# Binder Design Notes: A Helical Minibinder on a Lasso Peptide B2 Protein

The target is the lasso peptide biosynthesis B2 protein from *Cohnella*; the sequence shown may be one domain of it. All structures and binding outcomes described here come from computation, and none has been measured in a laboratory.

Target sequence: MTARGWIAFWRRPREKRKLMLEALVFLAWARVMKLLPFSRLKLTFGQPMAETARVHDLAQERLIRGISEAVRVMSRHTLWESQCLVQALAARRMLERRHLDSTLYLGTAKDKMGNLIAHAWLRSGTIYLTGGQERLLFTTVACFGSEREAVGK

The binder is a 70-residue minibinder.

Starting design: MKRRVRISLKPFSPPNVAMRTLFIQAFFHLRGLAVTFDGPDAAEVVLTEEQYQALVDDFPFFKELLEERR

Predicted starting complex, target first:
């Protein structure tokens, strides 16, 4: 597994390797941010109750998919746990550096045992970068747009 | 007219421990409501009767957090 992961990494084009290294950095950053008190962590979420547009051009969509892949792949190779929120925050930071908007979602569902599950996922345009495969099972209870306002609401 | 409402976080699946705290903090923050945690499994929120009823009506998961006593 580990050796196969290293071989796959080095076989990728240089541009994709750069994205993967960036993803690793921001997965680490997001893991650290998750340790902060909520009053500081919420600053990374964006504008409450705001949803960003579901439209981007073709070049932006290719970049967004590249970011999504980089975060997903690198989350499997981190020495720390890279759960749904960590992945979403890392991907959002990478999008922000490229001036692409995104919407962070929080939702809840029940598992087969009747227990509540909470999940976080990220969308930019029509593309769900992290956690999107499971979103249809969840009821969204909060969303946060990537618009950077000076004062919270 | 405000009341302190105690909720339990135990209805959340065990693998979701870290996420459930954040979920609850974000949920109430978004609605302008203060929440105070009492350990990892319990919290209190101060609500008016109107706010309480709106949460119960609109969010089935909230009602489950109130029913810990079963």
């Amino acid at each position: 597994m580990t050796a196969r992961g290293w071989i796959a990494f080095w076989r990728r084009p240089r541009e994709k390797r750069k994205l993967m290294l960036e993803a690793l950095v921001f997965l680490a950053w997001a893991r650290v941010m998750k340790l902060l008190p909520f009053s500081r962590l919420k600053l990374t979420f964006g504008q409450p109750m705001a949803e960003t547009a579901r439209v981007h051009d073709l070049a932006q969509e290719r970049l967004i998919r590249g970011i999504s892949e980089a975060v997903r792949v690198m989350s499997r190779h981190t020495l720390w746990e890279s759960q749904c929120l960590v992945q979403a925050l890392a991907a959002r930071r990478m999008l922000e550096r490229r001036h692409l908007d995104s919407t962070l979602y929080l939702g809840t569902a029940k598992d087969k045992m009747g227990n509540l599950i909470a999940h976080a996922w990220l969308r930019s345009g029509t593309i769900y970068l992290t956690g999107g495969q499971e979103r249809l099972l969840f009821t969204t209870v909060a969303c946060f747009g990537s618009e950077r306002e000076a004062v919270g609401k | 007219m405000k009341r302190r409402v105690r909720i339990s976080l135990k209805p959340f699946s065990p693998p979701n421990v870290a996420m459930r705290t954040l979920f609850i903090q974000a949920f109430f923050h978004l609605r302008g409501l203060a929440v105070t945690f009492d350990g990892p499994d319990a919290a209190e929120v101060v609500l008016t009767e109107e706010q309480y009823q709106a949460l119960v009506d609109d969010f089935p998961f909230f009602k489950e957090l109130l029913e810990e006593r079963r």

The starting design meets the target in three places. In its N-terminal loop, the backbones of Pro11 and Ser13 hydrogen-bond with the backbone of target Leu116, a strand residue, while Phe12 covers Leu116 and Ile117. Helix 1 supplies most of the remaining contacts: Leu22, Gln25, Ala26 and His29 face target Phe38, Phe23 and Phe27 face the strands, and Leu30 meets Pro48, Met49, Ala142 and Phe144. Near the C-terminus, Phe61 touches Thr108 and Leu116, and Glu64 forms a salt bridge with Lys110.

Each mutant below is compared with the parent, the best design so far.

## F12L/F23W

This mutant trims the loop's Phe12 to leucine and enlarges Phe23 on helix 1 to tryptophan. It comes out far behind in the prediction, and the parent stays. In the parent, Phe23 lies against target Gly107, Thr108, Ala118 and Val141. The mutant's placement is too uncertain to read new contacts from, so the cause stays open, as does each substitution's share.

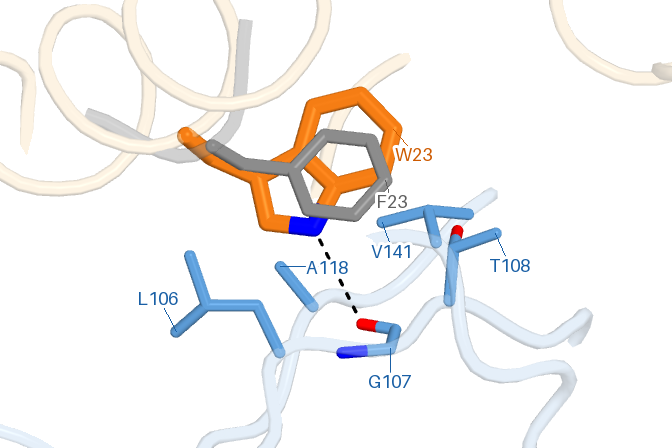
F23W with target Leu106, Gly107, Thr108, Ala118 and Val141; old side chain gray, new one orange, target residues blue. Each close-up shows one of several predicted models, with close polar atoms joined by dashes; the text follows the consensus of the predictions, so the two can differ.

## N16Q/L30F

Asn16 in the loop becomes glutamine, and Leu30 on helix 1 becomes phenylalanine. The pair is predicted to boost binding and becomes the new parent. Gln16 keeps its predecessor's contact with Ile117 and its side-chain hydrogen bond to the backbone of Ala118. Phe30 gives up Met49 and Ala142 but reaches Phe38, Lys42 and Phe45 while keeping Pro48 and Phe144. The larger apolar ring probably suits this greasy patch.

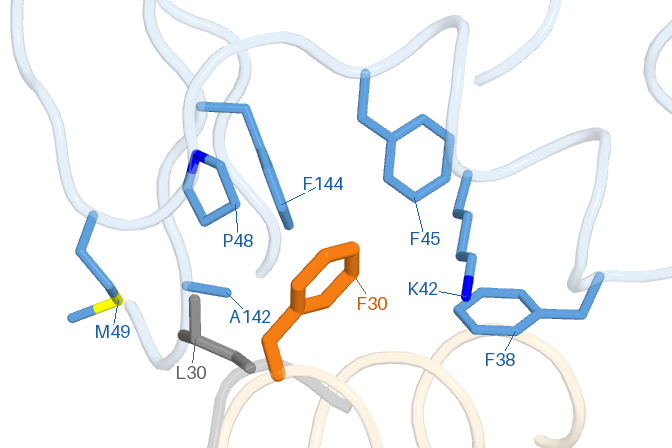
L30F beside target Phe38, Lys42, Phe45, Pro48, Met49, Ala142 and Phe144.

## F12D/F23Y/F30Y

Here aspartate replaces Phe12, and tyrosines replace Phe23 and Phe30. A large predicted loss follows, so the parent is kept. Tyr23 actually gains contacts, including side-chain hydrogen bonds to the backbones of His119 and Ala120. Asp12, however, leaves Leu116 for a slight contact with Asn115, and the backbone bonds from Pro11 and Ser13 to Leu116 disappear. A charge in place of an apolar ring is a likely contributor, though three substitutions changed at once.

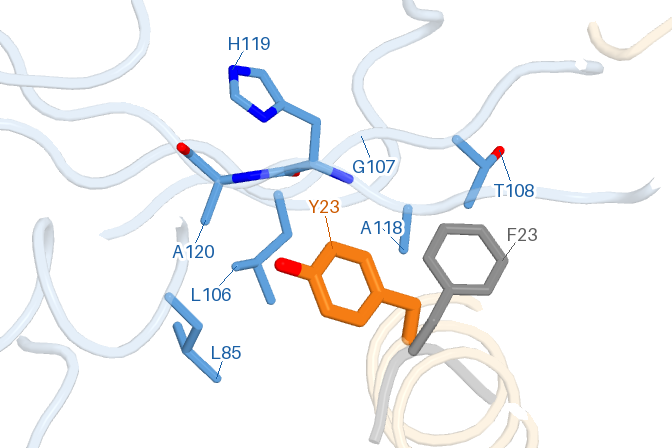
F23Y with target Leu85, Leu106, Gly107, Thr108, Ala118, His119 and Ala120.

## F12D/Q25L

Aspartate is at position 12 again, this time with leucine replacing Gln25, a helix 1 residue resting on target Phe38. The mutant is predicted to diminish binding greatly, and the parent remains. Its modelled placement is unreliable, so contacts cannot settle the matter. Losing the apolar ring at 12 may again matter, but the effect of Q25L is not isolated.

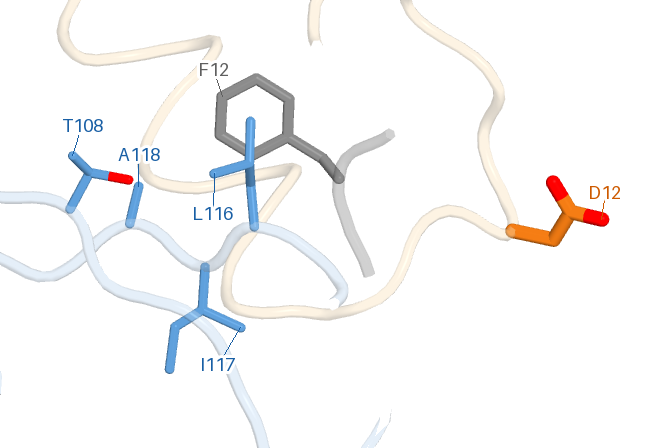
F12D, laid onto the earlier design's pose, near target Thr108, Leu116, Ile117 and Ala118.

## E64F/L65M

On helix 3, Glu64 becomes phenylalanine and Leu65 becomes methionine. The prediction shows no clear change, and the parent stays. Glu64's salt bridge with Lys110 is lost, but Phe64 lies against Lys110 and Leu116, and Met65 makes a fuller contact with Leu116. The added apolar contact may offset the lost charge pairing.

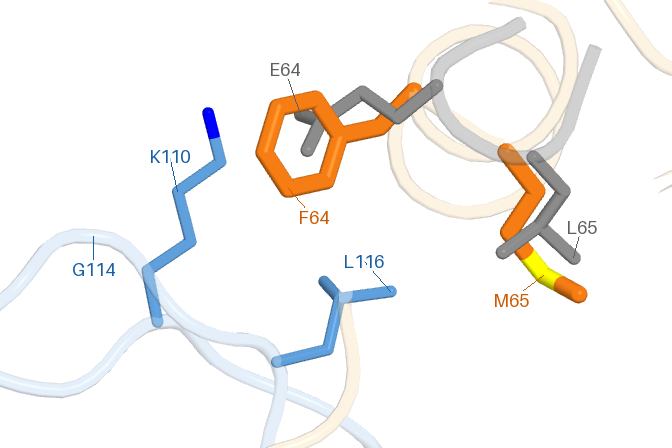
E64F and L65M with target Lys110, Gly114 and Leu116.

## F12I/F30M/F61Y

Three aromatic positions change: Phe12 to isoleucine, Phe30 to methionine and Phe61 to tyrosine. The mutant comes out behind in the prediction, leaving the parent in place. The whole pose shifts. Ile12 moves from Leu116 to Asn115, Met30 loses Phe38, Lys42, Phe45, Pro48 and Phe144, and Tyr61 keeps only a faint contact with Thr108. The backbone bonds to Leu116 are lost too. With so much moving together, no single substitution can be blamed.

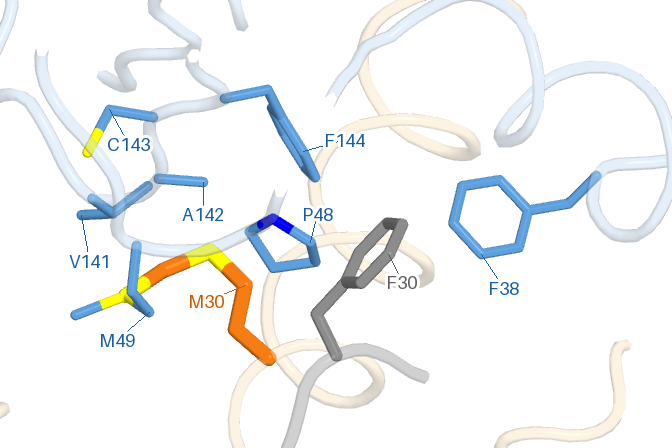
F30M with target Phe38, Pro48, Met49, Val141, Ala142, Cys143 and Phe144.

## Q25N/H29Y/F30A

Three helix 1 residues change: Gln25 to asparagine, His29 to tyrosine and Phe30 to alanine. This is a predicted gain, and the mutant becomes the parent. Asn25 still touches Phe38. Tyr29 gives up His29's hydrogen bond to Lys42 but adds Pro48 and Phe144 to its contacts with Phe38 and Lys42. Ala30 retreats to Met49 and Phe144, while unchanged Ala26 gains Phe45 and Phe144. It seems that one aromatic ring, now at 29, can cover much of the patch that Phe30 covered.

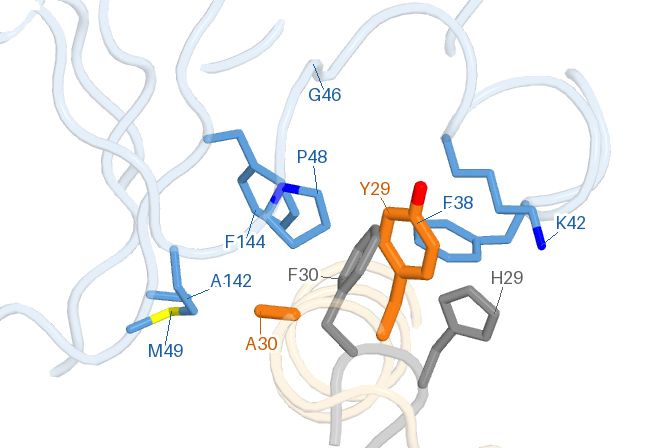
H29Y and F30A around target Phe38, Lys42, Gly46, Pro48, Met49, Ala142 and Phe144.

## F12W/Y29Q

Tryptophan replaces Phe12, and glutamine replaces Tyr29. Binding is predicted to weaken, so the parent is retained. Trp12 keeps Leu116, whereas Gln29 holds Phe38 and Lys42 but loses Pro48 and Phe144. Swapping an aromatic ring for a polar chain plausibly costs apolar contact here, although Trp12 may share the blame.

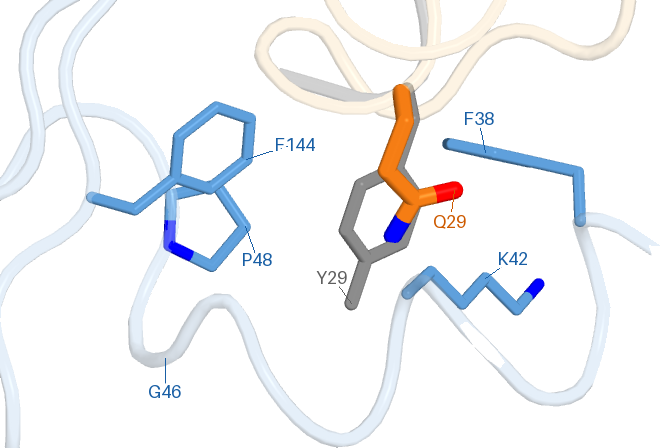
Y29Q with target Phe38, Lys42, Gly46, Pro48 and Phe144.

## P11T/Y29R

Thr11 replaces the loop proline, and Arg29 replaces the helix tyrosine. The result is a predicted loss; the parent stands. Thr11 preserves the backbone bond with Leu116 but not the side-chain contact. Arg29 loses Pro48 and Phe144 and sits near Lys42, where two positive charges should repel each other.

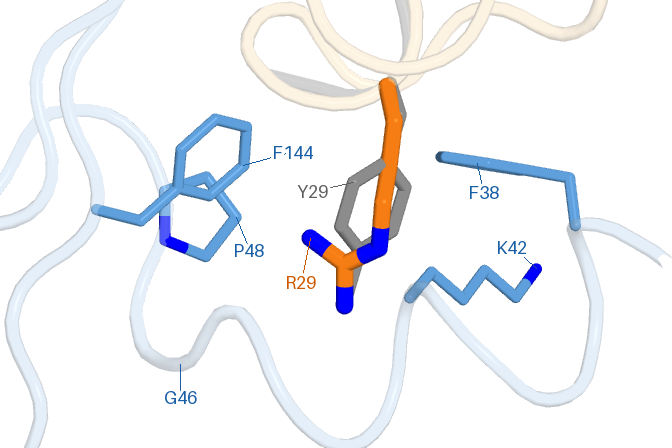
Y29R with target Phe38, Lys42, Gly46, Pro48 and Phe144.

## N25K/F27P

On helix 1, Asn25 becomes lysine and Phe27 becomes proline. The mutant falls behind in the prediction and is not carried forward. Lys25 still meets Phe38, and Pro27 touches both Val141 and Ala142. Elsewhere, Gln16 loses its hydrogen bond to the backbone of Ala118, and Phe23 loses Val141. Proline fits poorly within a helix, a likely source of trouble that the direct contacts at 27 would not reveal.

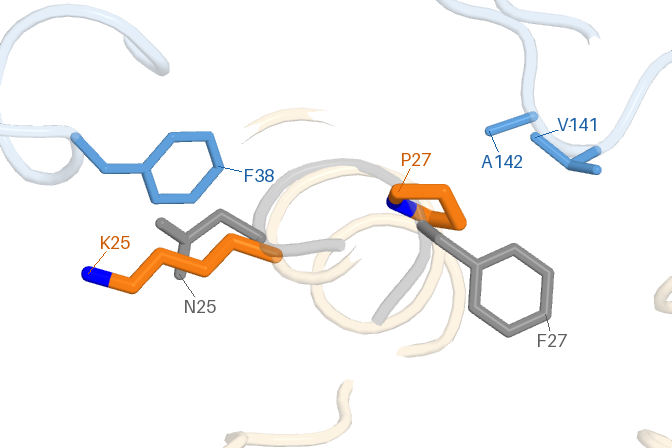
N25K and F27P with target Phe38, Val141 and Ala142.

## A18E/L22I

Glutamate replaces Ala18, which has no steady target contact, and isoleucine replaces Leu22 one turn along helix 1. The mutant comes out ahead in the prediction and becomes the parent. Glu18 forms salt bridges with target Arg31 and Lys34, despite lying close to like-charged Glu81. Ile22 keeps Leu41 and Leu85 and adds Lys34. The new charge pairing probably helps, but the two substitutions are not separated.

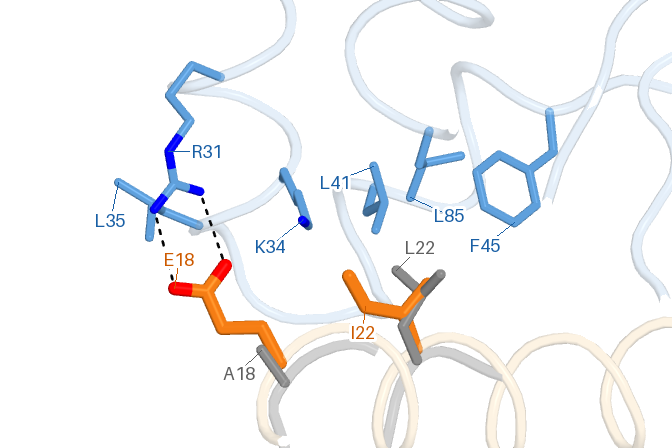
A18E and L22I with target Arg31, Lys34, Leu35, Leu41, Phe45 and Leu85.

## S13H/F23L

The loop's Ser13 becomes histidine, and Phe23 becomes leucine. Predicted binding is about level, and the parent stays. His13 keeps the backbone bond with Leu116 and adds a hydrogen bond to Asp111 and contact with Ile117. Leu23 touches the same five residues as Phe23: Leu106, Gly107, Thr108, Ala118 and Val141. An apolar side chain without a ring appears adequate there.

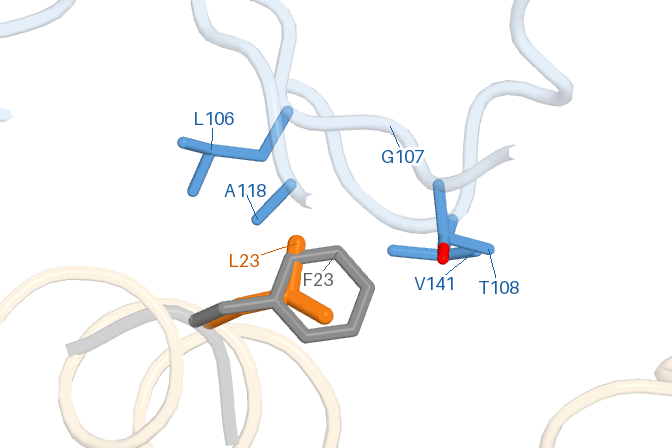
F23L with target Leu106, Gly107, Thr108, Ala118 and Val141.

## M19F/N25A/F59Y

Met19 becomes phenylalanine, Asn25 becomes alanine and Phe59, in a loop, becomes tyrosine. The prediction barely separates mutant from parent, which is kept. Phe19 retains Leu85, Ala118 and His119 and adds Cys84; Ala25 still touches Phe38, and Tyr59 still touches Val141. The largely preserved contacts are consistent with the level result.

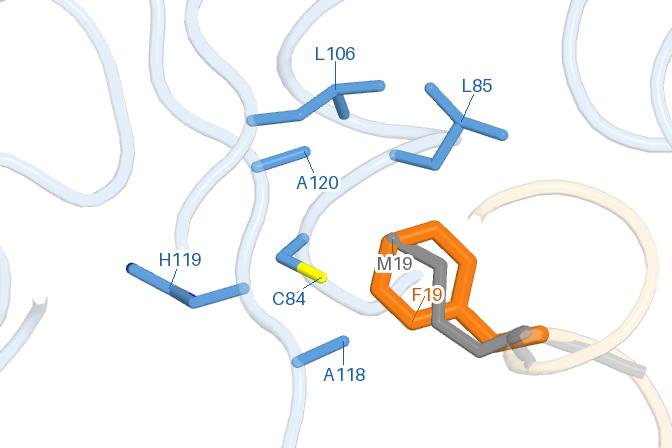
M19F with target Cys84, Leu85, Leu106, Ala118, His119 and Ala120.

## F23N/A30M

Asparagine replaces Phe23, and methionine replaces Ala30. Together they are predicted to diminish binding, so the parent remains. Asn23 gains a side-chain hydrogen bond to the backbone of Gly107 but otherwise keeps only Ala118. Met30 adds Pro48, Ala142 and Cys143 to Met49 and Phe144. The likelier weakness is the small polar side chain at 23, since more contact at 30 does not rescue the mutant.

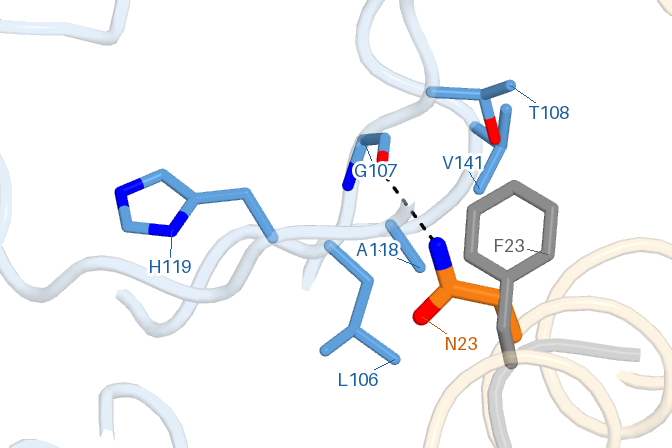
F23N with target Leu106, Gly107, Thr108, Ala118, His119 and Val141.

## F12W/S13N/Q16S

Three neighboring loop residues change: Phe12 to tryptophan, Ser13 to asparagine and Gln16 to serine. A predicted loss results, and the parent holds. Trp12 broadens its reach to Thr108, Ile117 and Ala118, and Asn13 keeps the backbone bond with Leu116. Ser16, though, has no steady contact, losing Ile117 and the bond to Ala118's backbone; Glu18 also loses its salt bridge with Lys34. The shorter side chain at 16 may be one cause.

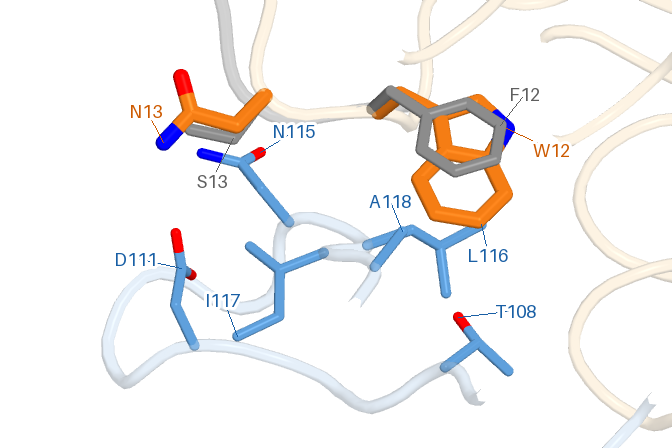
F12W and S13N with target Thr108, Asp111, Asn115, Leu116, Ile117 and Ala118.

## F27Q/A30S

On helix 1, glutamine replaces Phe27 and serine replaces Ala30. The predicted loss is large, and the parent is unchanged. Both new residues touch the same target residues as before: Val141 for 27, Met49 and Phe144 for 30. Nearby, Phe59 and Phe61 lose Val141 while Pro60 gains it. These contacts do not account for so large a drop; placing polar groups against apolar neighbors may contribute.

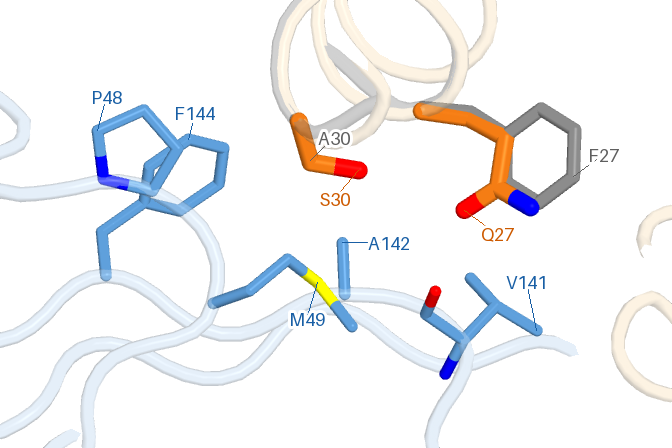
F27Q and A30S with target Pro48, Met49, Val141, Ala142 and Phe144.

## F23L/T36K/P60D

Leucine returns at 23, alongside lysine for Thr36 on strand 2 and aspartate for Pro60 on helix 3. Predicted binding is essentially unchanged, and the parent stays. Leu23 again covers all five of Phe23's target residues, while positions 36 and 60 have no steady target contact before or after.

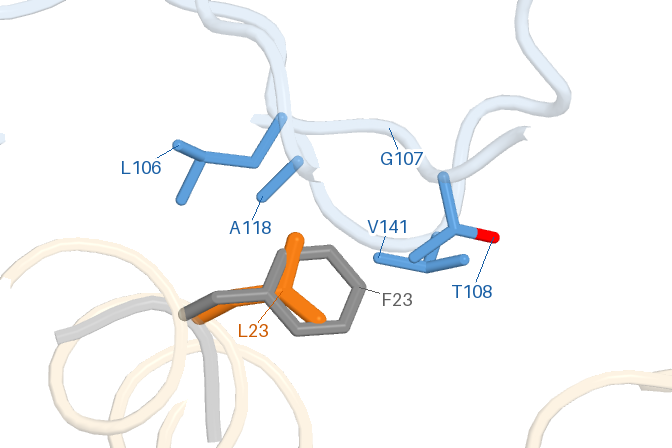
F23L with target Leu106, Gly107, Thr108, Ala118 and Val141.

## The best design

The overall best is the A18E/L22I mutant, which also carries N16Q, Q25N, H29Y and, relative to the start, L30A. It is predicted to bind far better than the starting design, and its modelled interface is confident.

Best design: MKRRVRISLKPFSPPQVEMRTIFINAFFYARGLAVTFDGPDAAEVVLTEEQYQALVDDFPFFKELLEERR

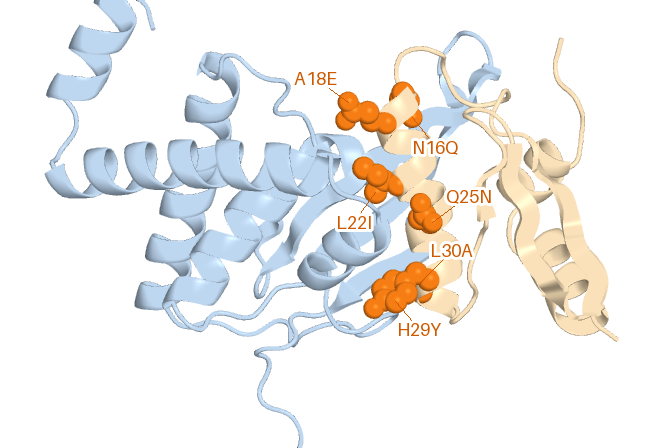
The whole complex, target pale blue and binder pale orange, with side chains that differ from the start as orange spheres.

## What this target wants from a binder

The predictions favor an apolar loop anchor beside target Leu116. Phe12 is the safest choice: mutants with leucine, isoleucine, aspartate or tryptophan there all fall behind, though always with other substitutions present. Keeping the backbone bonds from 11 and 13 also looks sensible, as does a side chain at 16 long enough to reach Ile117 and Ala118, such as asparagine or glutamine.

On helix 1, position 23 favors phenylalanine or leucine; the tryptophan, tyrosine and asparagine mutants all lose ground, again in combinations. Phe27 is best kept, since proline and glutamine both appear in losing mutants. Tyr29 suits the patch formed by Phe38, Lys42, Pro48 and Phe144, where glutamine and arginine accompany losses. With Tyr29 present, alanine at 30 is the favored partner, while position 25 tolerates asparagine or alanine.

Near target Arg31 and Lys34, the predictions favor a negative charge at 18, with isoleucine at 22 as its tested companion. By contrast, the salt bridge from Glu64 to Lys110 seems replaceable. The main things to avoid are a negative charge at 12, a positive charge at 29 near Lys42, and proline within helix 1. Each is a cautious lesson, because every mutant combined at least two substitutions.